The binder, an antibody Fv, covers a largely nonpolar stretch of strands and loops on an acyltransferase from Gammaproteobacteria, with basic side chains alongside it. All structures and effects on binding described here are computed estimates, and none has been measured.

Target sequence: MKGVNVSNPYNLSVGENSGLGINAYLSCVAEVSIGDRVLMGPDVMIFTSDHNWCGIDKTYFNKGMSEAPVTIEDDVWIGARAIILKGIKVGKGATIAAGSVVTKDVESMSVVGGVPAKFIKYK

Starting design: VH: EVQLQESGPSLVKPSQTLSLTCSVTGDSKTDQAYNWIRKFPGNKLEYMGYIIGKYFTFYNPSLKSRISITRDTSKNQYYLQLNSVTTEDTATYYCARNSDEGDMAYWGQGTTLTVSS VL: DVLMTQTPLSLPVSLGDQASISCRSSQSLLLDFSVAFLEWYLQKPGQSPKLLIYKVSNRASGVPDRFSGSGSGTDFTLKISRVEAEDLGVYYCFQGSLAPFTFGAGTKLELK

This is the structural model for those sequences.
């Protein structure tokens, strides 16, 4: 695992014939589940937590840390430098274009891309 | 229709911090990417970075030790800070919002900043 | 970083001419059979950049059909079928596929 950074690795599961890319960063505050035959380019990041929308500086006493698990299903391909945010499910066979920031669930067998990632096409 | 407008000082001394504001009116989309771009004398454009949603940011590695992009959702404003400026930071600064197609479809008018002693 | 090389850097024309501007990326922007986020912007004097073309070949809203974009992989072209006075300015290609996103150096379209 060259340059791979996994926080709380007890919350990470990786299926058969799947690989984390070079310099992958996985923040497993909540669970990260990666299925079988998942491919990742270098520098992929996965987050399972975030701050609340209003931030910390004014009303942080009324905010909890927001956590949600990430699920990457079988046969997914994640392009280099893609970023997956908390609570996302990437459906079976989907492709995430390089450099994308995924902010919503990705439908099975679709290609998404961009910042934030949007649907491009079905495979 | 969304409108963006940059504001801030027109002159900053070397070694100081540049602070600019992008004010957004109209159809603001808080889950879209808001970008900062600058144009140097000589017409070269540089992409500086973006913010999406609450706190997710990307900074151009050439700037990442000096740049900070933040937001205030209650004011619908986005902020650029650039620390330790030099005369090479003299430029016109733009904010821009992405469309759902991922392109920078909506630009502010730009604000020119000179760094001079 | 993906280097975007524009040619020519200056393009003198007469009104009514066809103009062609080239942009080449140092890496393929058509990654993994996905769409390339290759864009063209025009900046007129005193104005902010304006989007002309997105995703290689799609005209942005309000852009006349004399503008067309083409290309794939690493080689992209913007064509103007009949140059009008309002088309003068600096044209930039931009890739939004691989961060850090990068602009070409610009092509100044100007009268002879």
């Amino acid at each position: 695992m060259k340059g791979v950074n996994v926080s709380n690795p007890y919350n990470l599961s990786v299926g058969e014939n799947s690989g984390l890319g070079i310099n992958a960063y996985l923040s497993c505050v909540a669970e990260v589940s990666i299925g079988d035959r998942v491919l990742m380019g270098p520098d992929v990041m996965i987050f399972t937590s975030d701050h609340n929308w209003c931030g910390i500086d004014k009303t942080y006493f009324n905010k909890g840390m927001s956590e949600a698990p990430v699920t990457i299903e079988d046969d997914v391909w994640i392009g280099a430098r893609a970023i997956i945010l908390k609570g996302i499910k990437v459906g079976k066979g989907a492709t995430i274009a390089a450099g994308s920031v995924v902010t919503k669930d990705v439908e099975s067998m679709s290609v998404v891309g961009g910042v934030p990632a949007k649907f491009i096409k079905y495979k | 229709e969304v409108q963006l407008q940059e504001s801030g000082p027109s002159l900053v001394k070397p070694s100081q911090t540049l602070s600019l504001t992008c004010s957004v009116t109209g159809d603001s989309k808080t889950d879209q990417a808001y970008n900062w771009i600058r144009k140097f004398p000589g017409n070269k454009l540089e992409y500086m970075g973006y913010i999406i949603g609450k706190y997710f940011t990307f900074y151009n590695p050439s700037l990442k030790s000096r740049i900070s992009i933040t937001r205030d959702t209650s004011k619908n404003q986005y902020y650029l800070q650039l620390n330790s400026v030099t005369t090479e930071d003299t430029a016109t600064y733009y904010c821009a919002r992405n469309s759902d197609e991922g392109d920078m479809a909506y630009w502010g008018q730009g604000t020119t900043l000179t760094v001079s002693s | 970083d993906v280097l975007m090389t524009q040619t020519p850097l200056s393009l003198p024309v007469s009104l009514g001419d066809q103009a062609s501007i080239s942009c080449r990326s140092s890496q393929s922007l058509l990654l993994d059979f996905s769409v390339a986020f290759l864009e063209w912007y025009l900046q007129k004097p005193g104005q902010s950049p304006k989007l002309l073309i997105y995703k290689v070949s799609n005209r942005a809203s309000g852009v006349p059909d004399r503008f067309s974009g083409s290309g794939s992989g690493t080689d992209f072209t913007l064509k103007i079928s009949r140059v009008e006075a309002e088309d003068l300015g600096v044209y930039y290609c931009f890739q939004g596929s691989l961060a850090p996103f990068t602009f070409g150096a610009g092509t100044k379209l100007e009268l002879k």

The prefixes H: and L: mark the binder's heavy and light chains, and unprefixed residues belong to the target. Numbering runs sequentially along each chain. At the outset, the heavy chain lies over Ile83, Leu85, Val101, Val115, Pro116 and Lys118, while the light chain reaches Trp77, Ala97 and Ile120. Each mutant is made from, and compared with, the incumbent, meaning the best design so far.

## Mutant 1: CDR-H1, L1 and L3

The H:Ala33→Phe + L:Leu31→Ile + L:Leu98→Arg + L:Ala99→Ile variant is predicted to show far weaker binding than the incumbent. Originally, H:Ala33 rests against Val115, the backbone of L:Ala99 hydrogen-bonds to Arg81, and both leucines graze the target. The mutant cannot be placed reliably. Phenylalanine may crowd Val115, or the new arginine may repel Arg81, but neither effect is tested separately.

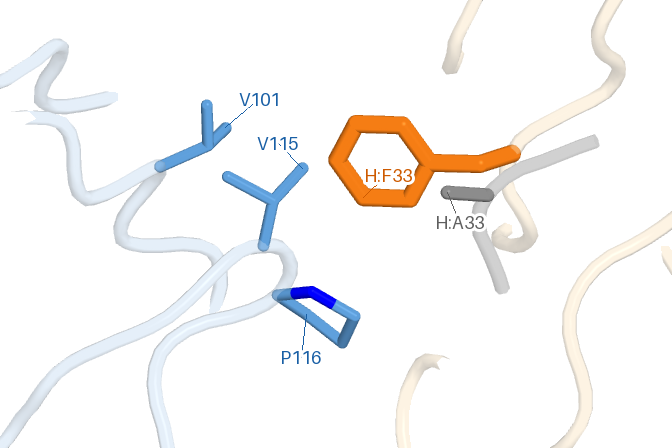
H:Ala33→Phe is shown near Val101, Val115 and Pro116, with the old side chain gray, the new one orange and target residues blue. Here and below, any dashes link polar atoms that lie close in one sampled model; the text goes by what most predictions agree on, which may be fewer bonds.

## Mutant 2: H:Tyr50

Judged against the incumbent, H:Tyr50→Ile is predicted to confer greatly diminished binding. The CDR-H2 tyrosine lies against Val115, and with isoleucine no dependable complex emerges. Since both can make nonpolar contacts, the reach or flat shape of the ring probably matters.

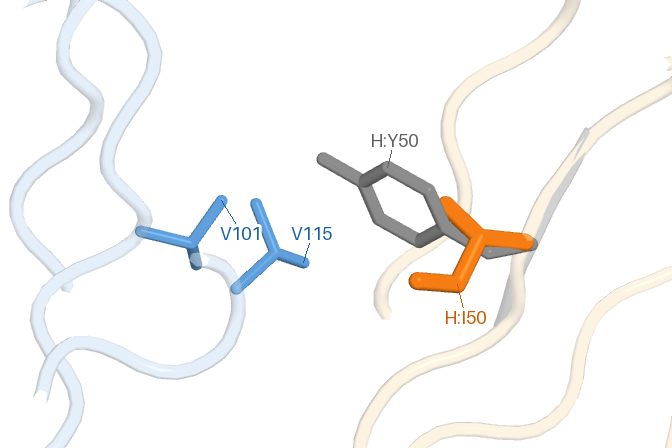
H:Tyr50→Ile appears beside Val101 and Val115, with the variant laid onto the earlier design's pose.

## Mutant 3: H:Asn98

With H:Asn98→Ser, predicted binding comes out stronger than for the incumbent. This CDR-H3 position gives up a hydrogen bond to the Val115 backbone and settles against Pro116, and the binder shifts. H:Asp31 and H:Ile52 gain contacts with Thr103, and H:Tyr55 meets Asp50. Meanwhile H:Gln32 leaves Pro116, and H:Ala33 and H:Ile52 leave Val115. The shorter side chain may permit a better overall fit, worth more than the lost bond. This mutant becomes the incumbent.

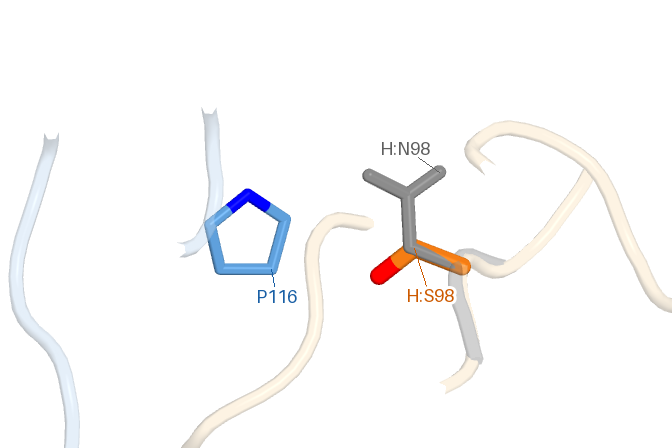
H:Asn98→Ser appears beside Pro116, with the old binder laid onto the new pose.

## Mutant 4: CDR-H3, L1 and L3

H:Ser98→Ala + H:Gly102→Asn + L:Phe33→Met + L:Phe101→Leu leaves the Fv a much weaker predicted binder. In the incumbent, L:Phe33 nestles among Trp77, Thr95, Ala97 and Val111, L:Phe101 contacts Val115, H:Ser98 meets Pro116, and H:Gly102 skims Lys118. The mutant has no well-defined binding position. Removing two aromatic rings from nonpolar surfaces is a plausible cause, although the heavy-chain substitutions may contribute.

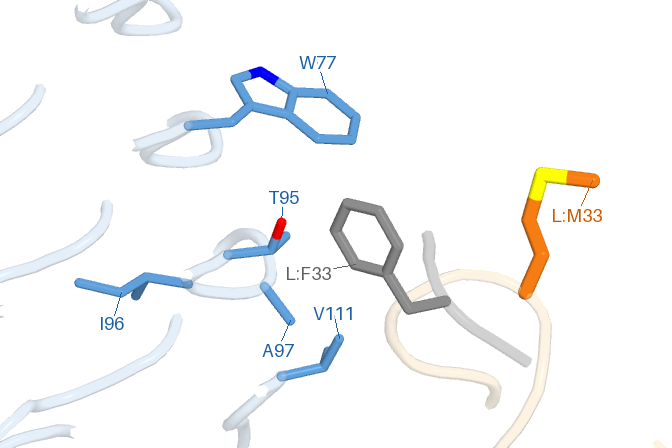
L:Phe33→Met is shown with Trp77, Thr95, Ile96, Ala97 and Val111.

## Mutant 5: H:Thr57

Where H:Thr57→Met is made, the computed affinity is essentially preserved. Threonine only brushes Cys54, and the longer methionine brushes Asn52 as well. This CDR-H2 position seems too peripheral to bury the added nonpolar surface. The incumbent stays.

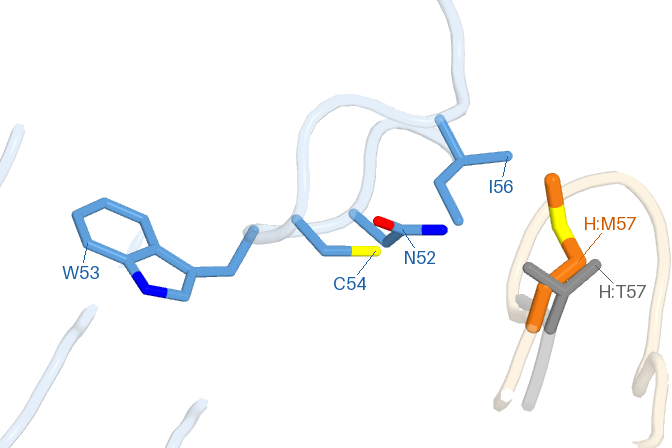
H:Thr57→Met is shown near Asn52, Trp53, Cys54 and Ile56.

## Mutant 6: L:Phe101

The L:Phe101→Tyr variant is expected to bind the target about as well as the incumbent. The CDR-L3 ring's contact with Val115 becomes marginal, and the added hydroxyl finds no target partner. Either aromatic residue appears acceptable, and phenylalanine is retained.

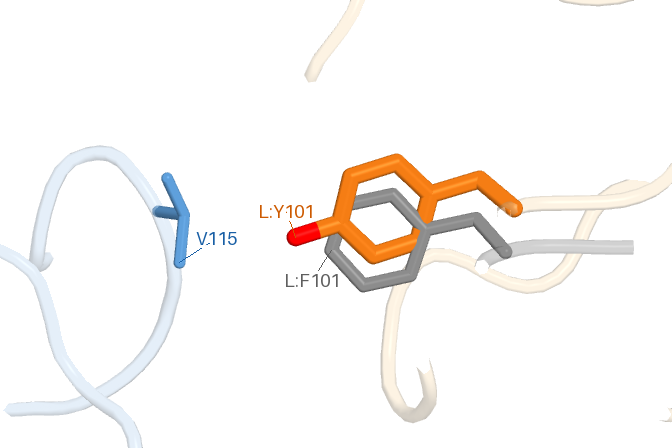
L:Phe101→Tyr is shown beside Val115.

## Mutant 7: L:Leu31

The L:Leu31→Tyr variant is predicted to show binding on par with the incumbent. In CDR-L1, leucine lightly touches Ala97, Ala98 and Gly114, whereas tyrosine presses on Ala97 alone. One firmer contact may simply offset several faint ones, and the substitution is not kept.

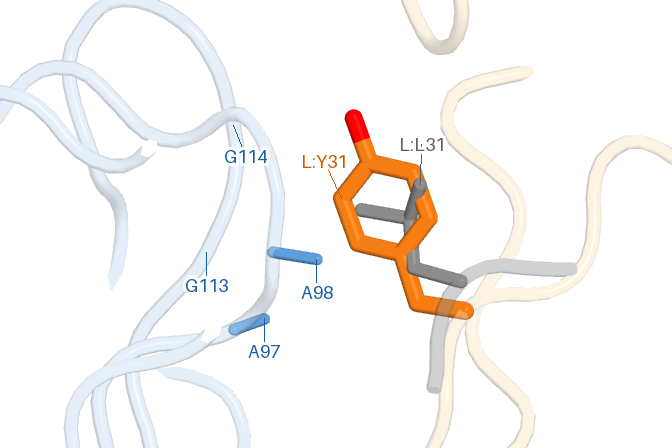
L:Leu31→Tyr is shown near Ala97, Ala98, Gly113 and Gly114.

## Mutant 8: CDR-H2 and H3

Judged against the incumbent, H:Lys54→Asn + H:Tyr55→Phe + H:Ser98→Pro + H:Ser99→Glu confers sharply diminished binding in the prediction. Beforehand, H:Lys54 hydrogen-bonds to the Gly64 backbone, H:Tyr55 leans on Asp50, H:Ser98 contacts Pro116, and H:Ser99 grazes Lys118. Afterward, no credible arrangement is found. Proline could distort CDR-H3, while the CDR-H2 substitutions alter residues facing a polar loop, so the cause remains open.

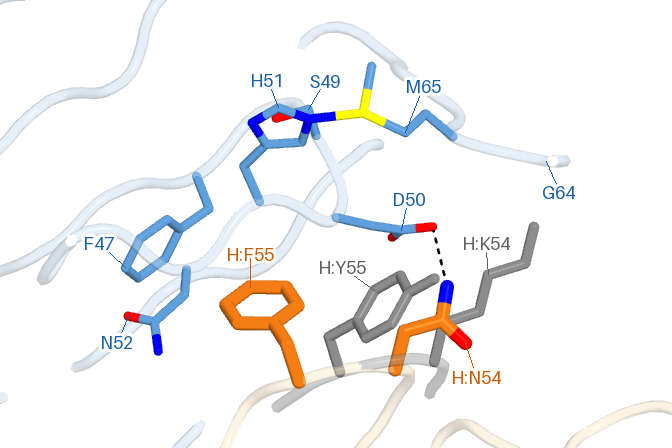
H:Tyr55→Phe and H:Lys54→Asn are shown with target residues including Phe47, Asp50, His51 and Gly64.

## Mutant 9: H:Thr57

With H:Thr57→Ser, modelled binding comes out weaker than for the incumbent. Serine adds faint contacts with Asn52 and Trp53 to the one with Cys54, and H:Asp31 comes to rest against Lys104. These gains do not explain the decline. Because threonine and methionine both serve, the position may need some nonpolar bulk that serine lacks.

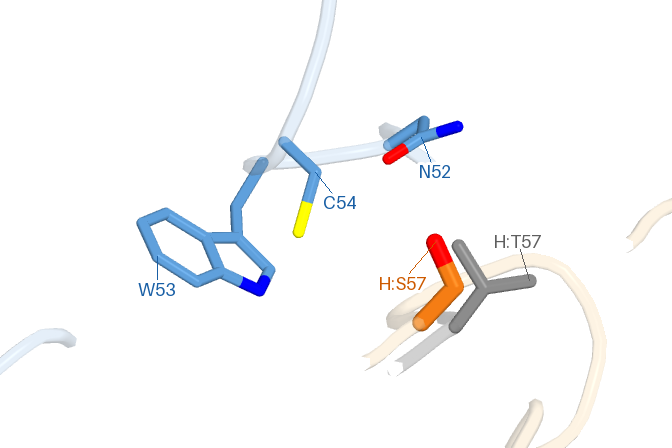
H:Thr57→Ser is shown with Asn52, Trp53 and Cys54.

## Mutant 10: H:Thr57

H:Thr57→Ile leaves the Fv an equally good binder, as modelled. The slight touch on Cys54 gives way to a hydrogen bond between this residue's backbone and that of Trp53, with no net benefit. The result fits a tolerance for nonpolar side chains and suggests that the threonine hydroxyl is dispensable. The incumbent is unchanged.

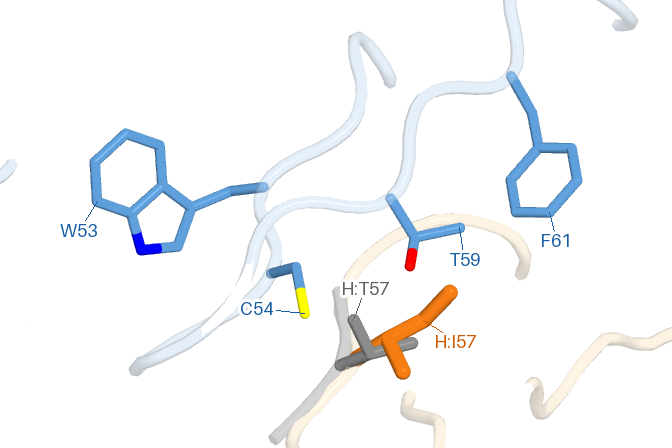
H:Thr57→Ile is shown with Trp53, Cys54, Thr59 and Phe61.

## Mutant 11: H:Asp31

Where H:Asp31→Asn is made, the predicted affinity slips. Both versions of this CDR-H1 residue lie against Thr103 and form a backbone hydrogen bond with it, so direct contacts offer no explanation. Asparagine keeps the shape of aspartate but removes its charge, which suggests a lost attraction to nearby Lys104.

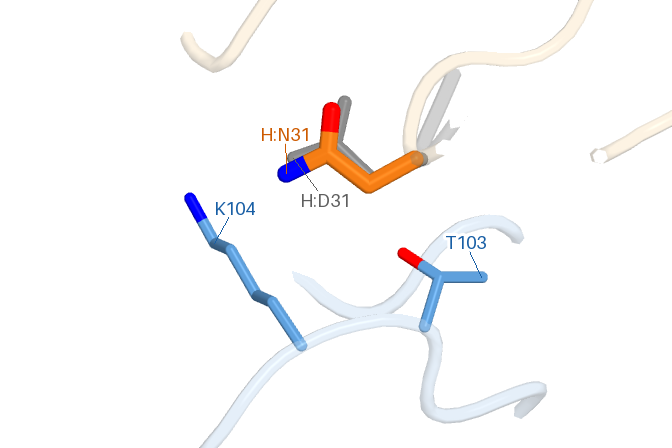
H:Asp31→Asn is shown beside Thr103 and Lys104.

## Mutant 12: CDR-H2 and H3

The H:Thr57→Val + H:Ser98→Asp + H:Ser99→Glu + H:Asp103→Ser variant is predicted to bind about as well as the incumbent. Replacing H:Asp103 removes a salt bridge to Lys118, but the new H:Asp98 forms one while still touching Pro116. H:Glu99 only skims Lys118, as serine does, and H:Val57 has no lasting target contact. One acid apparently stands in for another, and the set is not adopted.

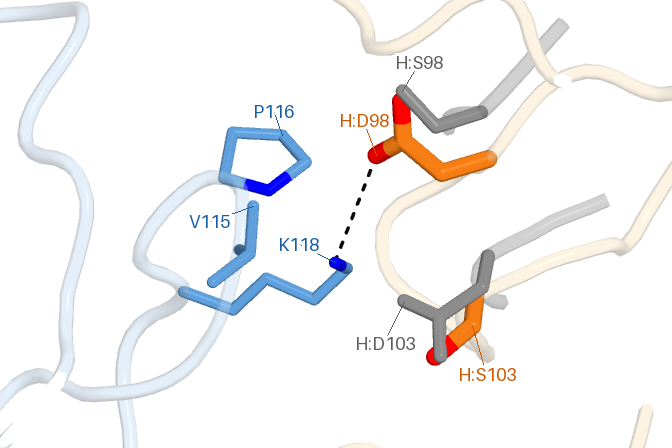
H:Ser98→Asp and H:Asp103→Ser are shown with Val115, Pro116 and Lys118.

## Mutant 13: H:Gly102

The H:Gly102→Ser variant is predicted to show stronger binding than the incumbent. Glycine and serine both make only glancing contact with Lys118, so the interface does not account for the gain. Serine allows fewer backbone conformations and may steady CDR-H3. The substitution is carried forward.

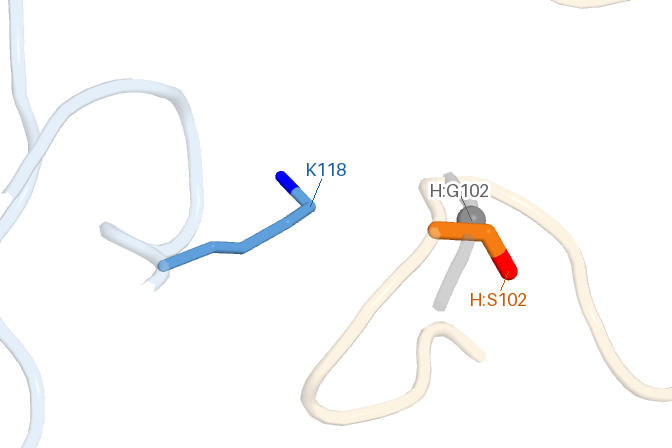
H:Gly102→Ser is shown near Lys118.

## Mutant 14: CDR-H2 and L1

Judged against the incumbent, H:Lys54→Met + L:Asp32→Val + L:Val35→Phe + L:Phe37→Leu is expected to confer improved binding. Where L:Asp32 merely grazes Ala97 and Ala98, valine fits against Thr95 and Ala97. L:Phe35 keeps the Ile120 contact with a larger side chain, while L:Leu37 loosens the contacts with Gly113, Gly114 and Lys118. H:Met54 stays against Asp50 but gives up the lysine's salt bridge to it and hydrogen bond to Gly64.

Elsewhere, H:Ile52 gains contacts with Val101, Val115 and Pro116, while H:Asp31 loses its packing against Thr103 and H:Phe56 leaves Val101. Better nonpolar coverage plausibly outweighs the lost polar bonds, although no single substitution can be credited. All four enter the incumbent.

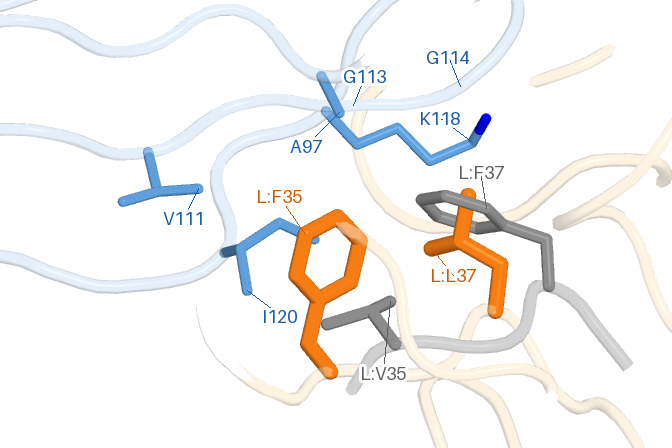
L:Phe37→Leu and L:Val35→Phe are shown with Ala97, Val111, Gly113, Gly114, Lys118 and Ile120.

## Mutant 15: CDR-H3 and L1

With H:Ser98→Asn + L:Phe33→Asp + L:Phe35→Val + L:Ala36→Ser, computed binding comes out far weaker than for the incumbent. L:Phe33 contacts Trp77, Thr95, Val111, Lys121 and Lys123 and makes a backbone hydrogen bond to Lys121. Aspartate keeps none of this. H:Asn98 trades Pro116 for its earlier bond to Val115, L:Val35 still meets Ile120, and L:Ser36, like alanine, stays clear of the target.

H:Phe56 also moves from Phe47 to Val101, and H:Ile52 leaves Val115. The missing L:Phe33 ring is the likeliest cause, but the same mutant reverses the favorable change of mutant 3.

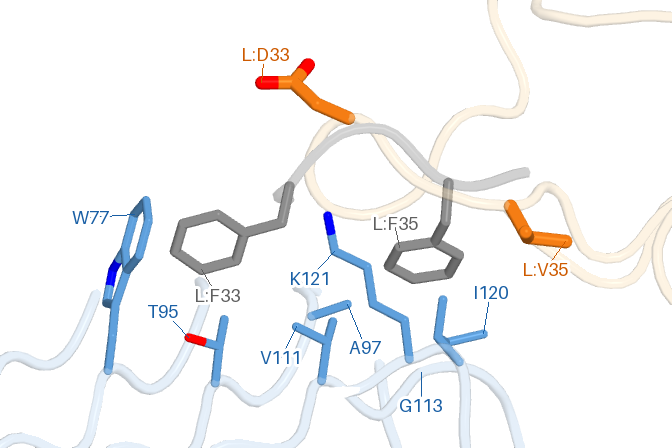
L:Phe33→Asp and L:Phe35→Val are shown with target residues including Trp77, Thr95, Val111, Ile120 and Lys121.

## Mutant 16: H:Thr30

H:Thr30→Ile leaves the Fv an equally good binder in the prediction. Neither side chain at this CDR-H1 position consistently reaches the target, so the added hydrophobicity presumably has nothing to act on. Threonine stays.

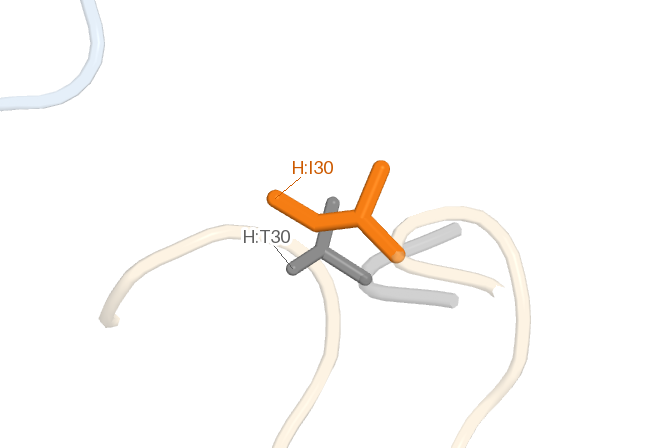
H:Thr30→Ile is shown, with no target residue close enough to draw.

## Mutant 17: H:Met104

Where H:Met104→Leu is made, the expected affinity holds about level. Neither residue at this CDR-H3 position engages the target. H:Asp31 regains its packing against Thr103, while H:Tyr55 loses His51 and L:Val32 loses Thr95. These indirect adjustments seem to balance, and the incumbent stands.

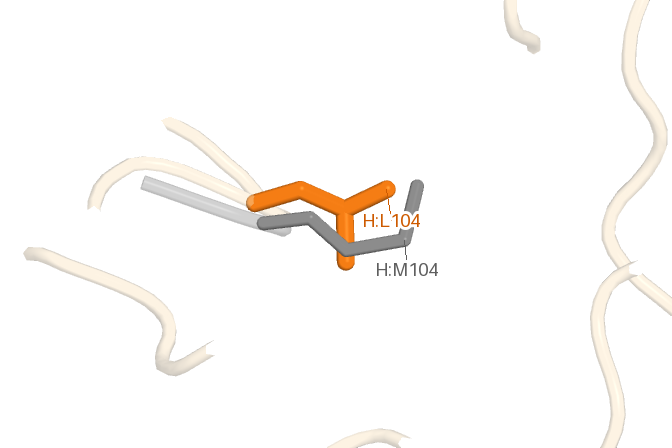
H:Met104→Leu is shown, with no target residue near enough to include.

## What the target asks of a binder

The best design is mutant 14, which carries H:Lys54→Met + H:Asn98→Ser + H:Gly102→Ser + L:Asp32→Val + L:Val35→Phe + L:Phe37→Leu. It is predicted to bind far better than the starting design, although its modelled interface is only moderately certain.

Final design: VH: EVQLQESGPSLVKPSQTLSLTCSVTGDSKTDQAYNWIRKFPGNKLEYMGYIIGMYFTFYNPSLKSRISITRDTSKNQYYLQLNSVTTEDTATYYCARSSDESDMAYWGQGTTLTVSS VL: DVLMTQTPLSLPVSLGDQASISCRSSQSLLLVFSFALLEWYLQKPGQSPKLLIYKVSNRASGVPDRFSGSGSGTDFTLKISRVEAEDLGVYYCFQGSLAPFTFGAGTKLELK

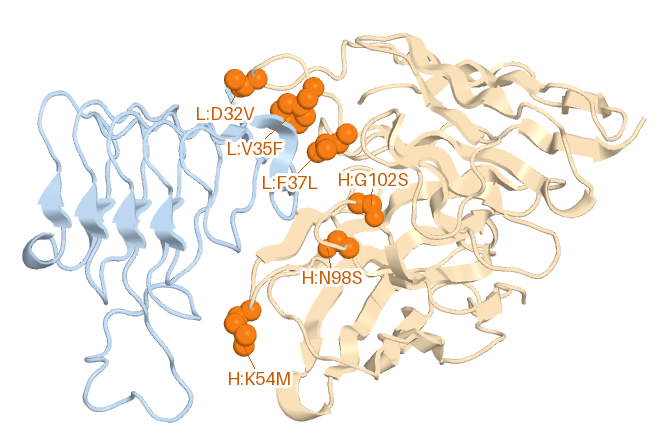
The whole final complex is shown with the target pale blue, the binder pale orange and side chains that differ from the start as orange spheres.

The predictions favor nonpolar coverage from both chains. The heavy chain places H:Tyr50 on Val115, H:Ile52 across Val101, Thr103, Val115 and Pro116, and H:Phe56 against Phe47, Ile83 and Leu85. The light chain sets L:Phe33 by Trp77 and Val111, L:Val32 on Thr95 and Ala97, and L:Phe35 on Ile120. The case for an aromatic ring is most direct at H:Tyr50, whereas the evidence for these light-chain choices comes from combined substitutions.

The predictions also favor acids facing the target's lysines, with H:Asp31 and H:Asp100 pairing with Lys104, and H:Asp103 with Lys118. In CDR-H3, serine is preferred to asparagine at H:98, beside Pro116, and to glycine at H:102.

The changes to avoid, on the same computed evidence, are replacing the H:Tyr50 ring with isoleucine, neutralizing H:Asp31, trimming H:Thr57 to serine and, less certainly, giving up L:Phe33. Extra nonpolar bulk at peripheral positions such as H:30 and H:57 brings no predicted gain.